# Designing a nanobody against a GspG domain from Phragmitibacter flavus

A protein surface that mixes aromatic rings with charges of both signs poses a problem of exchange. Covering the rings releases water and is usually favorable, but covering a charged group strips away water that the binder must replace with a suitable partner. Our target, the type II secretion system protein GspG C-terminal domain-containing protein from Phragmitibacter flavus, presents such a surface.

Target sequence, possibly one domain of the protein: MKSEPLAPVVMHDAAAEMSNMLANPERNPEERIQAVREVLYLFRQGFGDNPPGHNEMVVSALIGENNKRTALLPKDSPAIKDGALVDAWGTPYWFHALSAKQMEIRSAGPDKELFTQDDLVVE

Starting nanobody: EVQLVESGGGLVQPGGSLRLSCAASGGTLSTGIAGWFRQAPGKEREFVAAIDLESGHTAYADSVKGRFTISADNSKNTAYLQMNSLKPEDTAVYYCAKRIRGNDFDWGQGTLVTVSS

This is the structural model for those sequences.
Amino acid sequence: MKSEPLAPVVMHDAAAEMSNMLANPERNPEERIQAVREVLYLFRQGFGDNPPGHNEMVVSALIGENNKRTALLPKDSPAIKDGALVDAWGTPYWFHALSAKQMEIRSAGPDKELFTQDDLVVE
Amino acid sequence: EVQLVESGGGLVQPGGSLRLSCAASGGTLSTGIAGWFRQAPGKEREFVAAIDLESGHTAYADSVKGRFTISADNSKNTAYLQMNSLKPEDTAVYYCAKRIRGNDFDWGQGTLVTVSS
């Protein structure tokens, strides 16, 4: 069980496109949060479950730190800042698992304050 | 609809501590998201802290990180905000909130915290 080397991370074919959809400055914030939902949907299709935990753990799983060593996003994606997925305003998304198969995704919106009227929320 | 009652506010000197409580009735605090917000005179209500009641994950406004801690006790159906190293700019009415759905919340009546020498 000791120092067995980890398999190299392999990039999923969609990873570059997903990164572009998440970070493209010409995409509006609604399109970006929908792209986050799509990345999580792709993860669930491949792994059978949501990525575990909060934002930084979700990112860890998406960049290939998972049991299939498969990255759905490049680790150097512009959508990732300080290990967290960030919205159009640079604020980390909040992930709230509604069930093993459903994740609520929340952006704080332009005021950068979670749980206010300008939040964007998708499931 | 859950009913929320805050308590624990008061007058405290800078550098002091207070613990706010939020007792829930008519519903539970065992699932979903509970939070604390505050409103200073003449300002808009702002987010302070939130907790995912199932996972224990928390989020804090930058202005309070390292000083405030949100928690919950499911057996008492109560959420808490421990406020340490209080500053005059923390003076506000503090509101407990429970998320209903999306951006819709049940709100408490508020409890006043005054930080002054």
């Amino acid at each position: 069980m000791k120092s067995e080397p980890l398999a190299p991370v392999v990039m999923h074919d969609a990873a570059a496109e997903m990164s572009n959809m998440l970070a493209n400055p010409e995409r509006n914030p609604e399109e970006r949060i929908q792209a986050v939902r799509e990345v999580l949907y792709l993860f669930r299709q491949g792994f059978g479950d949501n990525p575990p935990g909060h934002n930084e753990m979700v990112v860890s799983a998406l960049i290939g730190e998972n049991n299939k060593r498969t990255a759905l996003l490049p680790k150097d994606s512009p959508a990732i800042k300080d290990g967290a997925l960030v919205d159009a305003w640079g604020t980390p998304y909040w992930f709230h698992a509604l069930s093993a198969k459903q994740m609520e995704i929340r952006s704080a919106g332009p005021d950068k304050e979670l749980f206010t009227q300008d939040d964007l929320v998708v499931e | 609809e859950v009913q929320l009652v805050e308590s624990g506010g008061g007058l405290v000197q800078p550098g002091g501590s207070l613990r706010l409580s939020c007792a829930a009735s008519g519903g539970t605090l065992s699932t979903g998201i509970a939070g604390w917000f505050r409103q200073a005179p003449g300002k808009e209500r702002e987010f302070v802290a939130a907790i995912d009641l199932e996972s224990g994950h928390t989020a804090y406004a930058d202005s309070v990180k390292g000083r405030f801690t949100i928690s919950a006790d499911n057996s008492k159906n109560t959420a808490y905000l421990q406020m340490n190293s209080l500053k005059p700019e923390d003076t506000a009415v503090y509101y407990c909130a429970k998320r209903i759905r999306g951006n819709d919340f049940d709100w408490g009546q508020g409890t006043l915290v005054t930080v002054s020498s």

All structures and outcomes here are computed, and none has been checked by experiment. Residues are numbered sequentially along each chain, without an antibody numbering scheme. Each variant is compared with the parent sequence, meaning the best design so far, and mutations are always in the nanobody. The initial parent sequence has no reliably modelled position on the target.

## Arg101→Val and Phe105→Leu

This pair of mutations in CDR3, the third binding loop, scores below the parent sequence. It removes a positive charge and an aromatic ring, but neither design docks convincingly, so we cannot point to a lost contact.

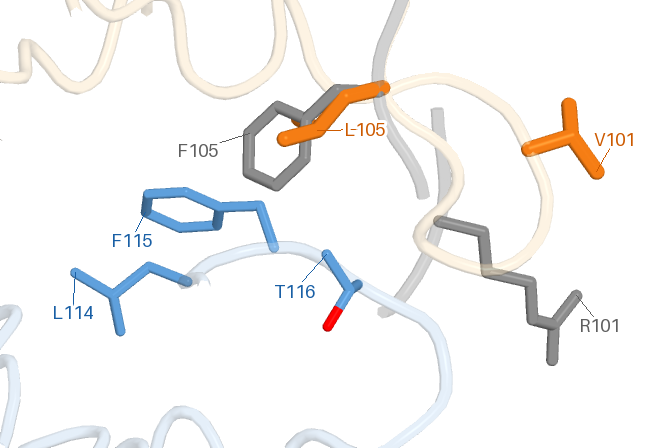
Arg101→Val and Phe105→Leu near target Leu114, Phe115 and Thr116, with the old binder laid onto the new pose, old side chains in gray, new ones in orange and target residues in blue. Dashes in these pictures mark polar contacts in a single prediction; a bond that most other predictions lack is treated as absent in the text.

## Asp52→Asn and Asn103→Ser

The predicted effect of these mutations, in CDR2 and CDR3 respectively, is negative. One neutralizes an acid and the other shortens a polar side chain. The binding geometry stays uncertain, and their contributions cannot be separated.

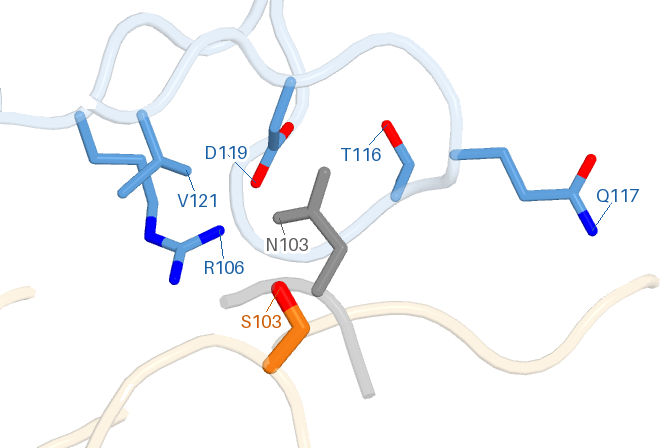
Asn103→Ser with target Arg106, Thr116 and Gln117.

## Ala59→Phe

Phenylalanine at this CDR2 position is expected to reduce affinity. A ring offers far more surface than a methyl group but also needs room, and no dependable pose emerges to show where it would go.

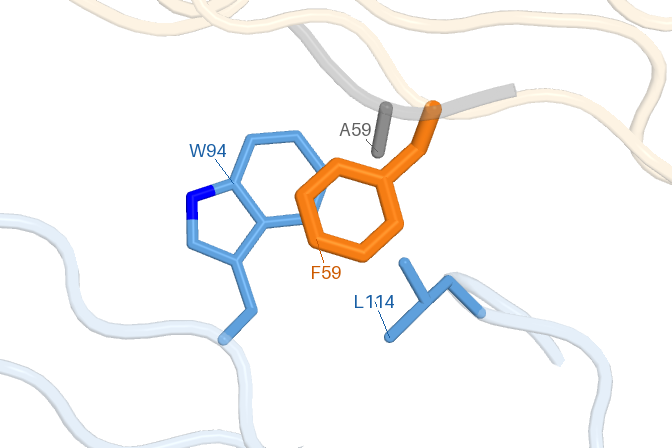
Ala59→Phe beside target Trp94 and Leu114.

## Asp52→Tyr and His57→Asn

Together, these CDR2 mutations score below the parent sequence. The loop gains a ring at one position and loses one at another, while its placement on the target remains unresolved.

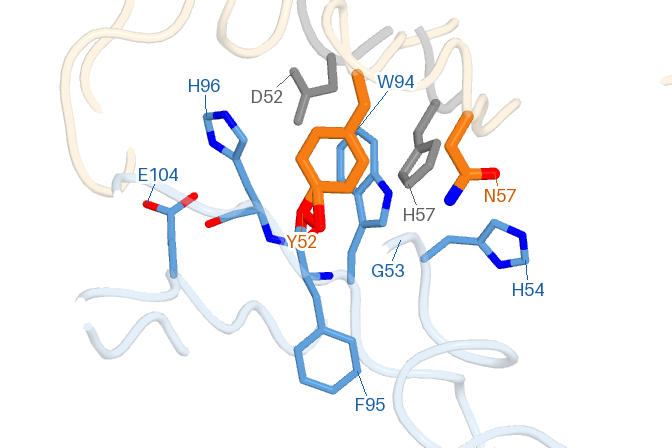
Asp52→Tyr and His57→Asn with target His54, Trp94 and His96.

## Asp52→Asn and Phe105→Leu

Combining these mutations is predicted to destabilize the complex. Both roughly preserve size while giving up charge or aromatic character. There are no trustworthy contacts to explain the result.

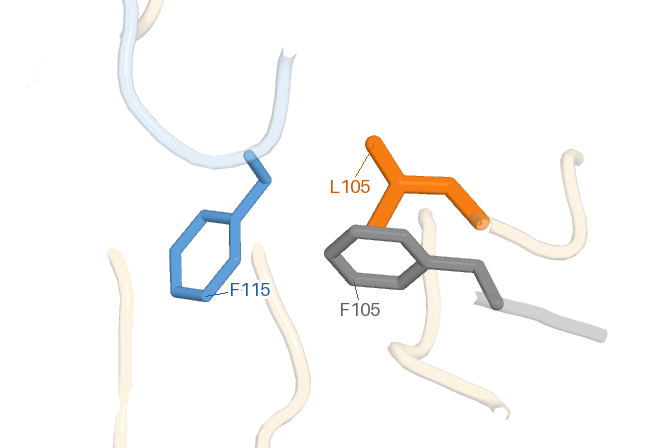
Phe105→Leu next to target Phe115.

## Asp52→Asn and Phe105→Gly

For this pairing, the predicted effect is negative. Glycine removes the side chain at 105 and loosens the backbone, but with the pose still undefined, any structural explanation is a guess.

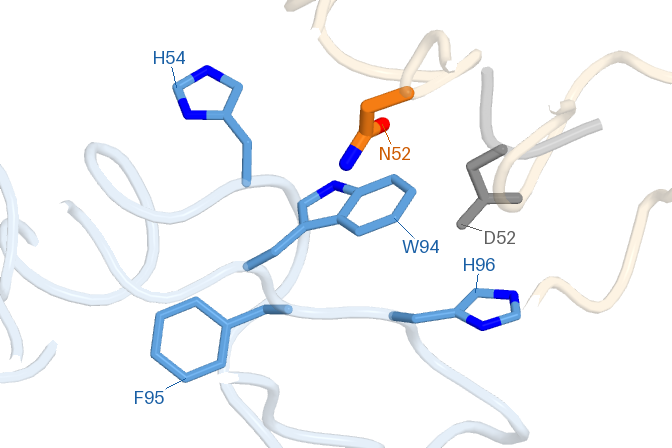
Asp52→Asn near target His54, Trp94, Phe95 and His96.

## Asn103→Ser

On its own, this CDR3 mutation scores below the parent sequence. Serine is therefore unfavorable here even without Asn52, although the model is too uncertain to show why.

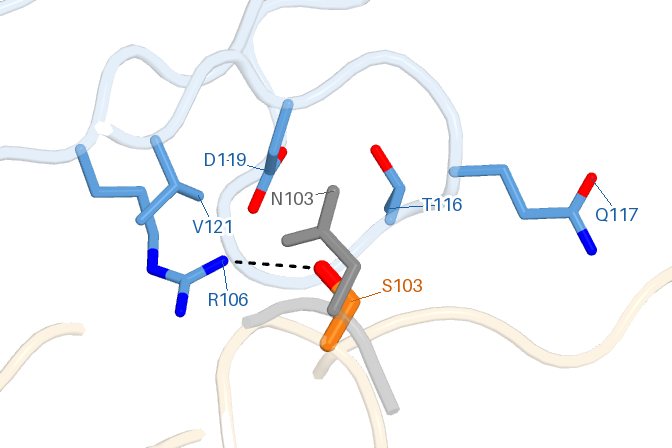
Asn103→Ser among target Arg106, Gln117, Asp119 and Val121.

## Asn103→Asp

Aspartate at the same position is expected to reduce affinity. It keeps the shape of asparagine but trades a hydrogen-bond donor for a negative charge. The nanobody still finds no credible placement.

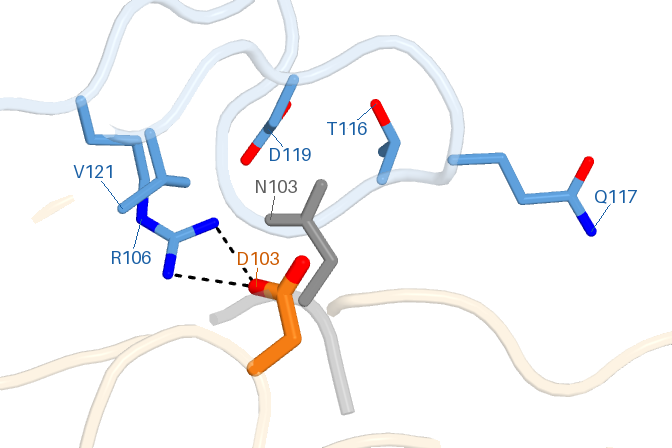
Asn103→Asp with target Arg106, Gln117 and Asp119.

## Asp52→Asn and His57→Arg

These mutations have a negative predicted effect. They make CDR2 more positive without settling the pose. Every variant containing Asn52 has fared worse, but each carries a second mutation, so the amide alone cannot be blamed.

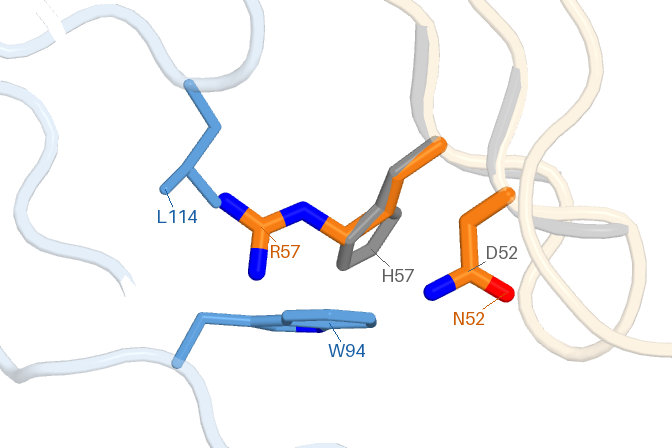
His57→Arg and Asp52→Asn near target Trp94 and Leu114, with the old binder laid onto the new pose.

## Ser55→Tyr and Phe105→Trp

This variant is predicted to stabilize the complex, and it becomes the parent sequence. For the first time the nanobody adopts a well-defined pose. Tyr55 in CDR2 lies against target Gly53, while Trp105 in CDR3 meets target Phe115.

Both contacts make chemical sense. Glycine leaves its backbone exposed for a flat ring to cover, and tryptophan offers a broad face to another aromatic group. The rings may anchor separate target loops, but because they arrive together, neither can take the credit alone.

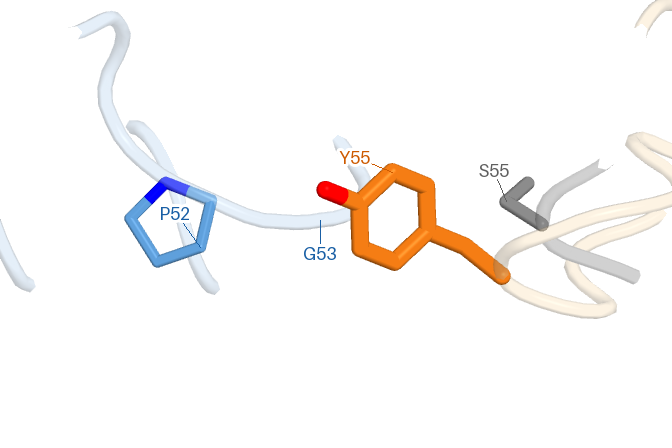
Ser55→Tyr beside target Pro52 and Gly53.

## Arg101→Lys

The predicted effect of lysine here is essentially neutral, and the parent sequence keeps arginine. Arg101 forms a salt bridge with target Glu123, rests against it, and hydrogen-bonds to target Gln102. Lysine retains the salt bridge, drops the hydrogen bond and touches target Leu98. The shared positive charge seems to matter more than the shape of the group carrying it.

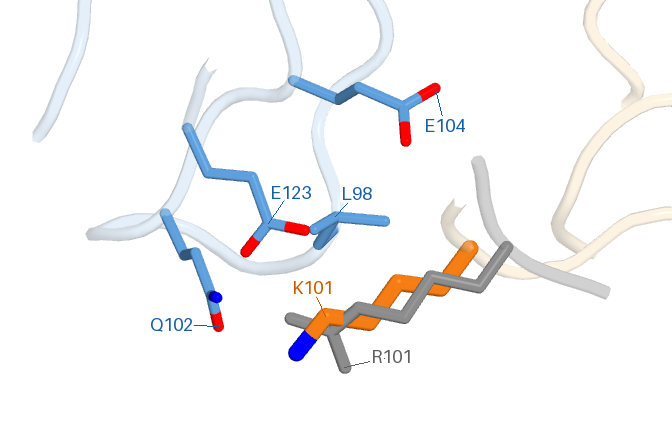
Arg101→Lys with target Leu98, Gln102 and Glu123.

## Ile33→Val

This CDR1 mutation scores about level with the parent sequence and is not carried forward. Isoleucine touches target Trp94, His96 and Phe115. Valine, one carbon shorter, keeps Trp94 and His96 but no longer reaches Phe115, which suggests that this particular contact adds little.

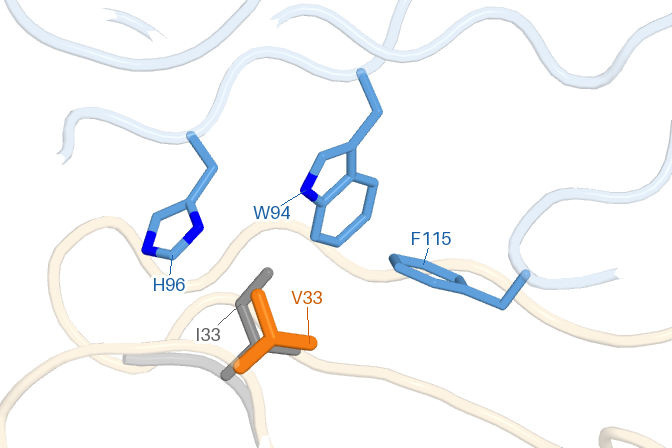
Ile33→Val against target Trp94, His96 and Phe115.

## Gly102→Ala

Alanine at this CDR3 position is expected to reduce affinity sharply. The backbone of Gly102 hydrogen-bonds to target Glu104 and Arg106, and with alanine the whole pose becomes unreliable. Glycine permits close approaches and backbone angles that other residues resist, and this loop may depend on either.

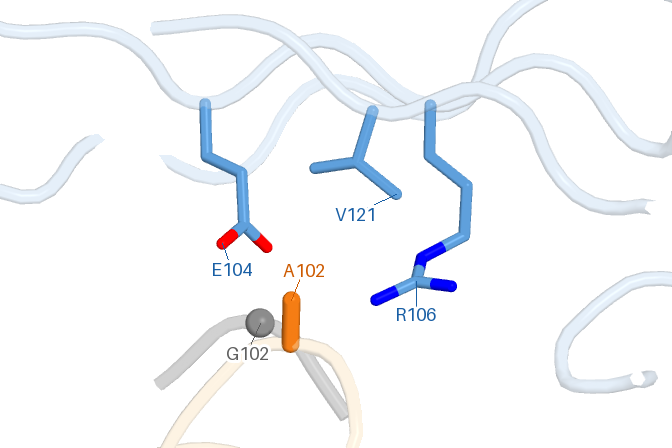
Gly102→Ala near target Glu104, Arg106 and Val121.

## Gly102→Ser

Serine also scores below the parent sequence, though less severely than alanine. The backbone bond to target Glu104 survives, but target Arg106 loses its hydrogen bonds to both this residue and the neighboring nanobody Asn103. A side chain here apparently disturbs the fit of the loop. Size alone cannot explain why serine is better tolerated, and the contacts leave that question open.

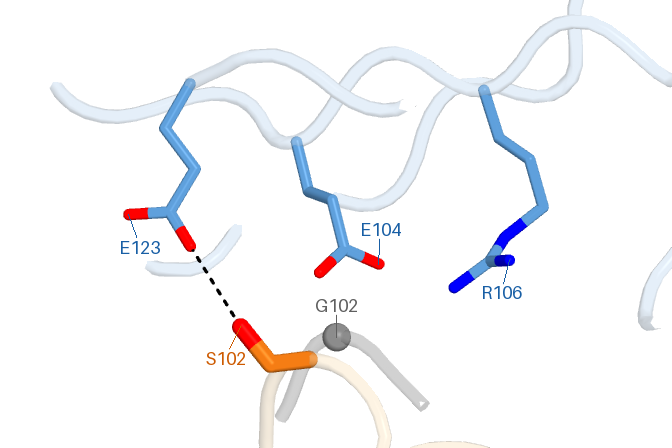
Gly102→Ser with target Glu104, Arg106 and Glu123.

## Asp52→Leu

This mutation is predicted to destabilize the complex greatly. In the parent sequence, Asp52 hydrogen-bonds to target His96. Leucine branches similarly but cannot make that bond, and the defined pose disappears. The histidine probably benefits from a well-placed polar partner.

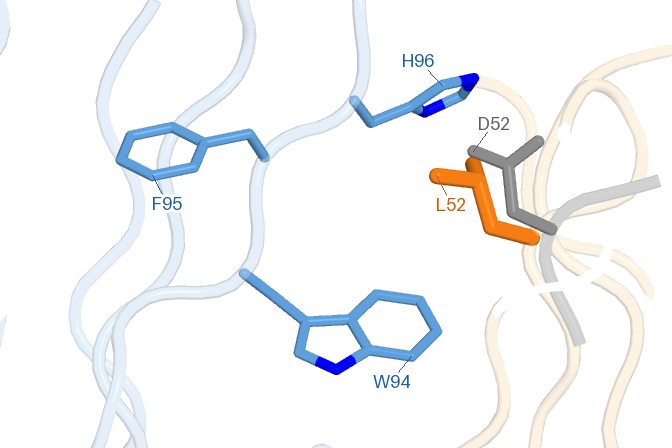
Asp52→Leu beside target Trp94, Phe95 and His96.

## Asp52→Gln and Ala59→Trp

The predicted effect of this pair is strongly negative. Before mutation, Asp52 bonds to target His96 and Ala59 sits against target Trp94; afterward, the nanobody cannot be placed with confidence. Glutamine changes both reach and charge, while tryptophan adds considerable bulk. Either could be responsible.

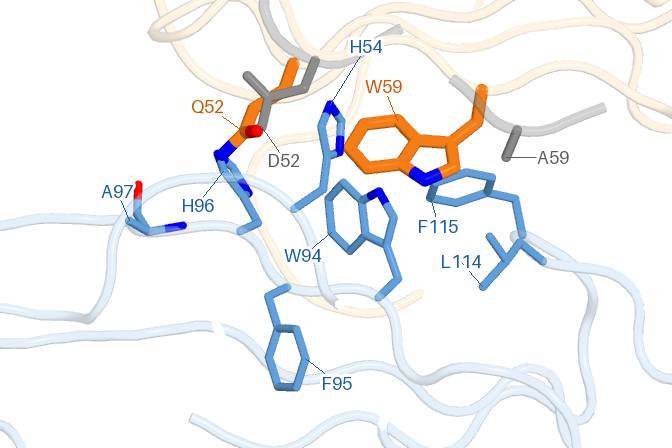
Ala59→Trp and Asp52→Gln with target Trp94, His96, Leu114 and Phe115.

## Ala59→Asn

With asparagine at 59, the variant scores far below the parent sequence. The methyl group touching target Trp94 gives way to a larger, polar amide, and the pose is again lost. Phenylalanine, tryptophan and asparagine have all appeared in poorer variants here, so limited space is a plausible common cause.

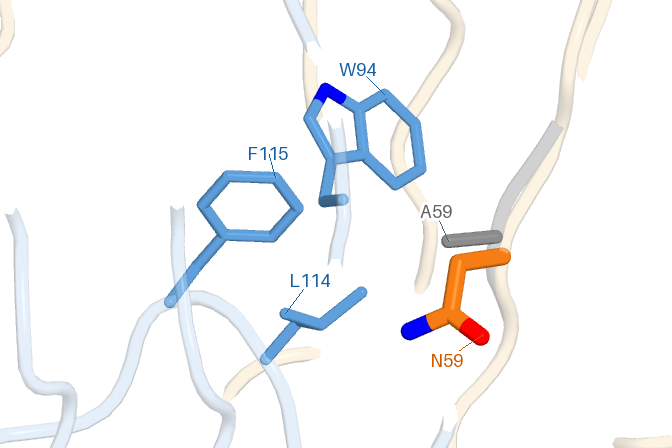
Ala59→Asn near target Trp94, Leu114 and Phe115.

## Arg99→Leu

Leucine at this CDR3 position is expected to enhance affinity greatly, and the variant becomes the parent sequence. Arg99 forms a salt bridge with target Glu104 but also lies close to the like charge of target Arg106. Leucine gives up both the attraction and the repulsion and nestles against target His96.

Elsewhere, nanobody Tyr55 gains contact with target Met57. Nanobody Ile33 loses target Phe115, and Arg101 loses its bond to target Gln102, both contacts that earlier variants suggest are dispensable. The likely lesson is that a salt bridge must be judged with its surroundings: repulsion and the cost of shedding water can outweigh it.

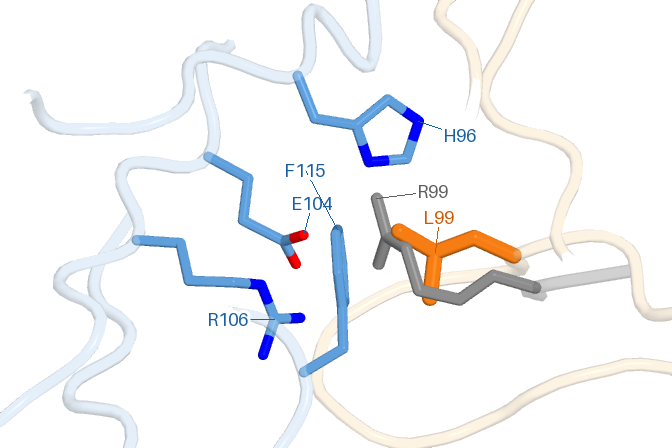
Arg99→Leu with target His96, Glu104 and Arg106.

## His57→Trp

This CDR2 mutation is predicted to destabilize the complex, so histidine stays. His57 contacts target His54 and Trp94, whereas tryptophan keeps only His54. The hydrogen bond from nanobody framework Glu44 to target Gln117 also disappears, hinting that the bulkier ring shifts the binder. Variants with asparagine or arginine here also fared worse, so histidine's particular shape may matter, though those carried other mutations.

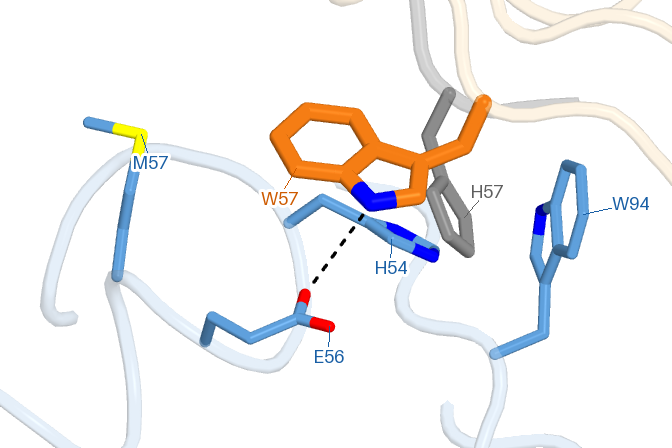
His57→Trp among target His54, Glu56, Met57 and Trp94.

## The resulting design and what this target wants

The best design carries Ser55→Tyr, Arg99→Leu and Phe105→Trp. It scores far above the starting nanobody and has a confidently predicted interface.

Final nanobody: EVQLVESGGGLVQPGGSLRLSCAASGGTLSTGIAGWFRQAPGKEREFVAAIDLEYGHTAYADSVKGRFTISADNSKNTAYLQMNSLKPEDTAVYYCAKLIRGNDWDWGQGTLVTVSS

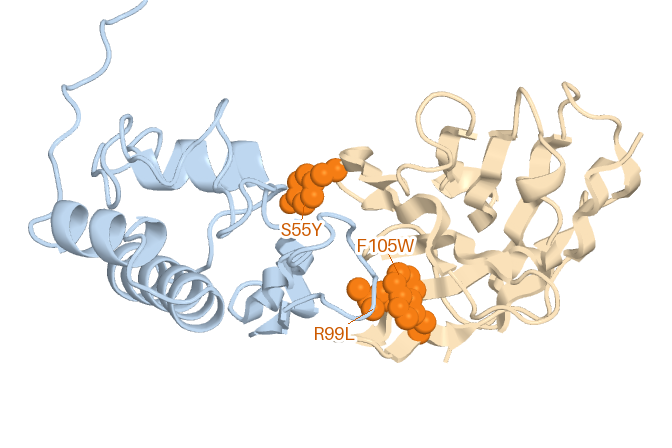
The whole final complex, with the target in pale blue, the binder in pale orange and side chains that differ from the start as orange spheres.

The predictions favor close-fitting coverage of the target's rings. Nanobody Ile33, His57 and Ala59 meet target Trp94, while Ile33 and Leu99 cover target His96. Nanobody Trp105, Ala50 and framework Phe47 surround target Phe115, and Tyr55 reaches target Gly53 and Met57. The models support large aromatics at 55 and 105 as a pair, isoleucine or valine at 33, histidine at 57, a small side chain at 59 and a neutral, hydrophobic one at 99.

On the polar side, they favor arginine or lysine at 101, opposite target Glu123, and glycine at 102, whose backbone engages target Glu104 and Arg106. Asn103 supplies further bonding to that arginine. Aspartate remains the preferred residue at 52, although its bond to target His96 is not evident in the final model. Framework Glu44 bonds to target Gln117, and framework Asp62 makes a backbone bond to target Glu113 despite their like charges, but neither position has been varied.

The predictions argue against a side chain at 102, extra bulk at 57 or 59, a hydrophobic replacement for Asp52, and a positive charge at 99, where it sits close to target Arg106.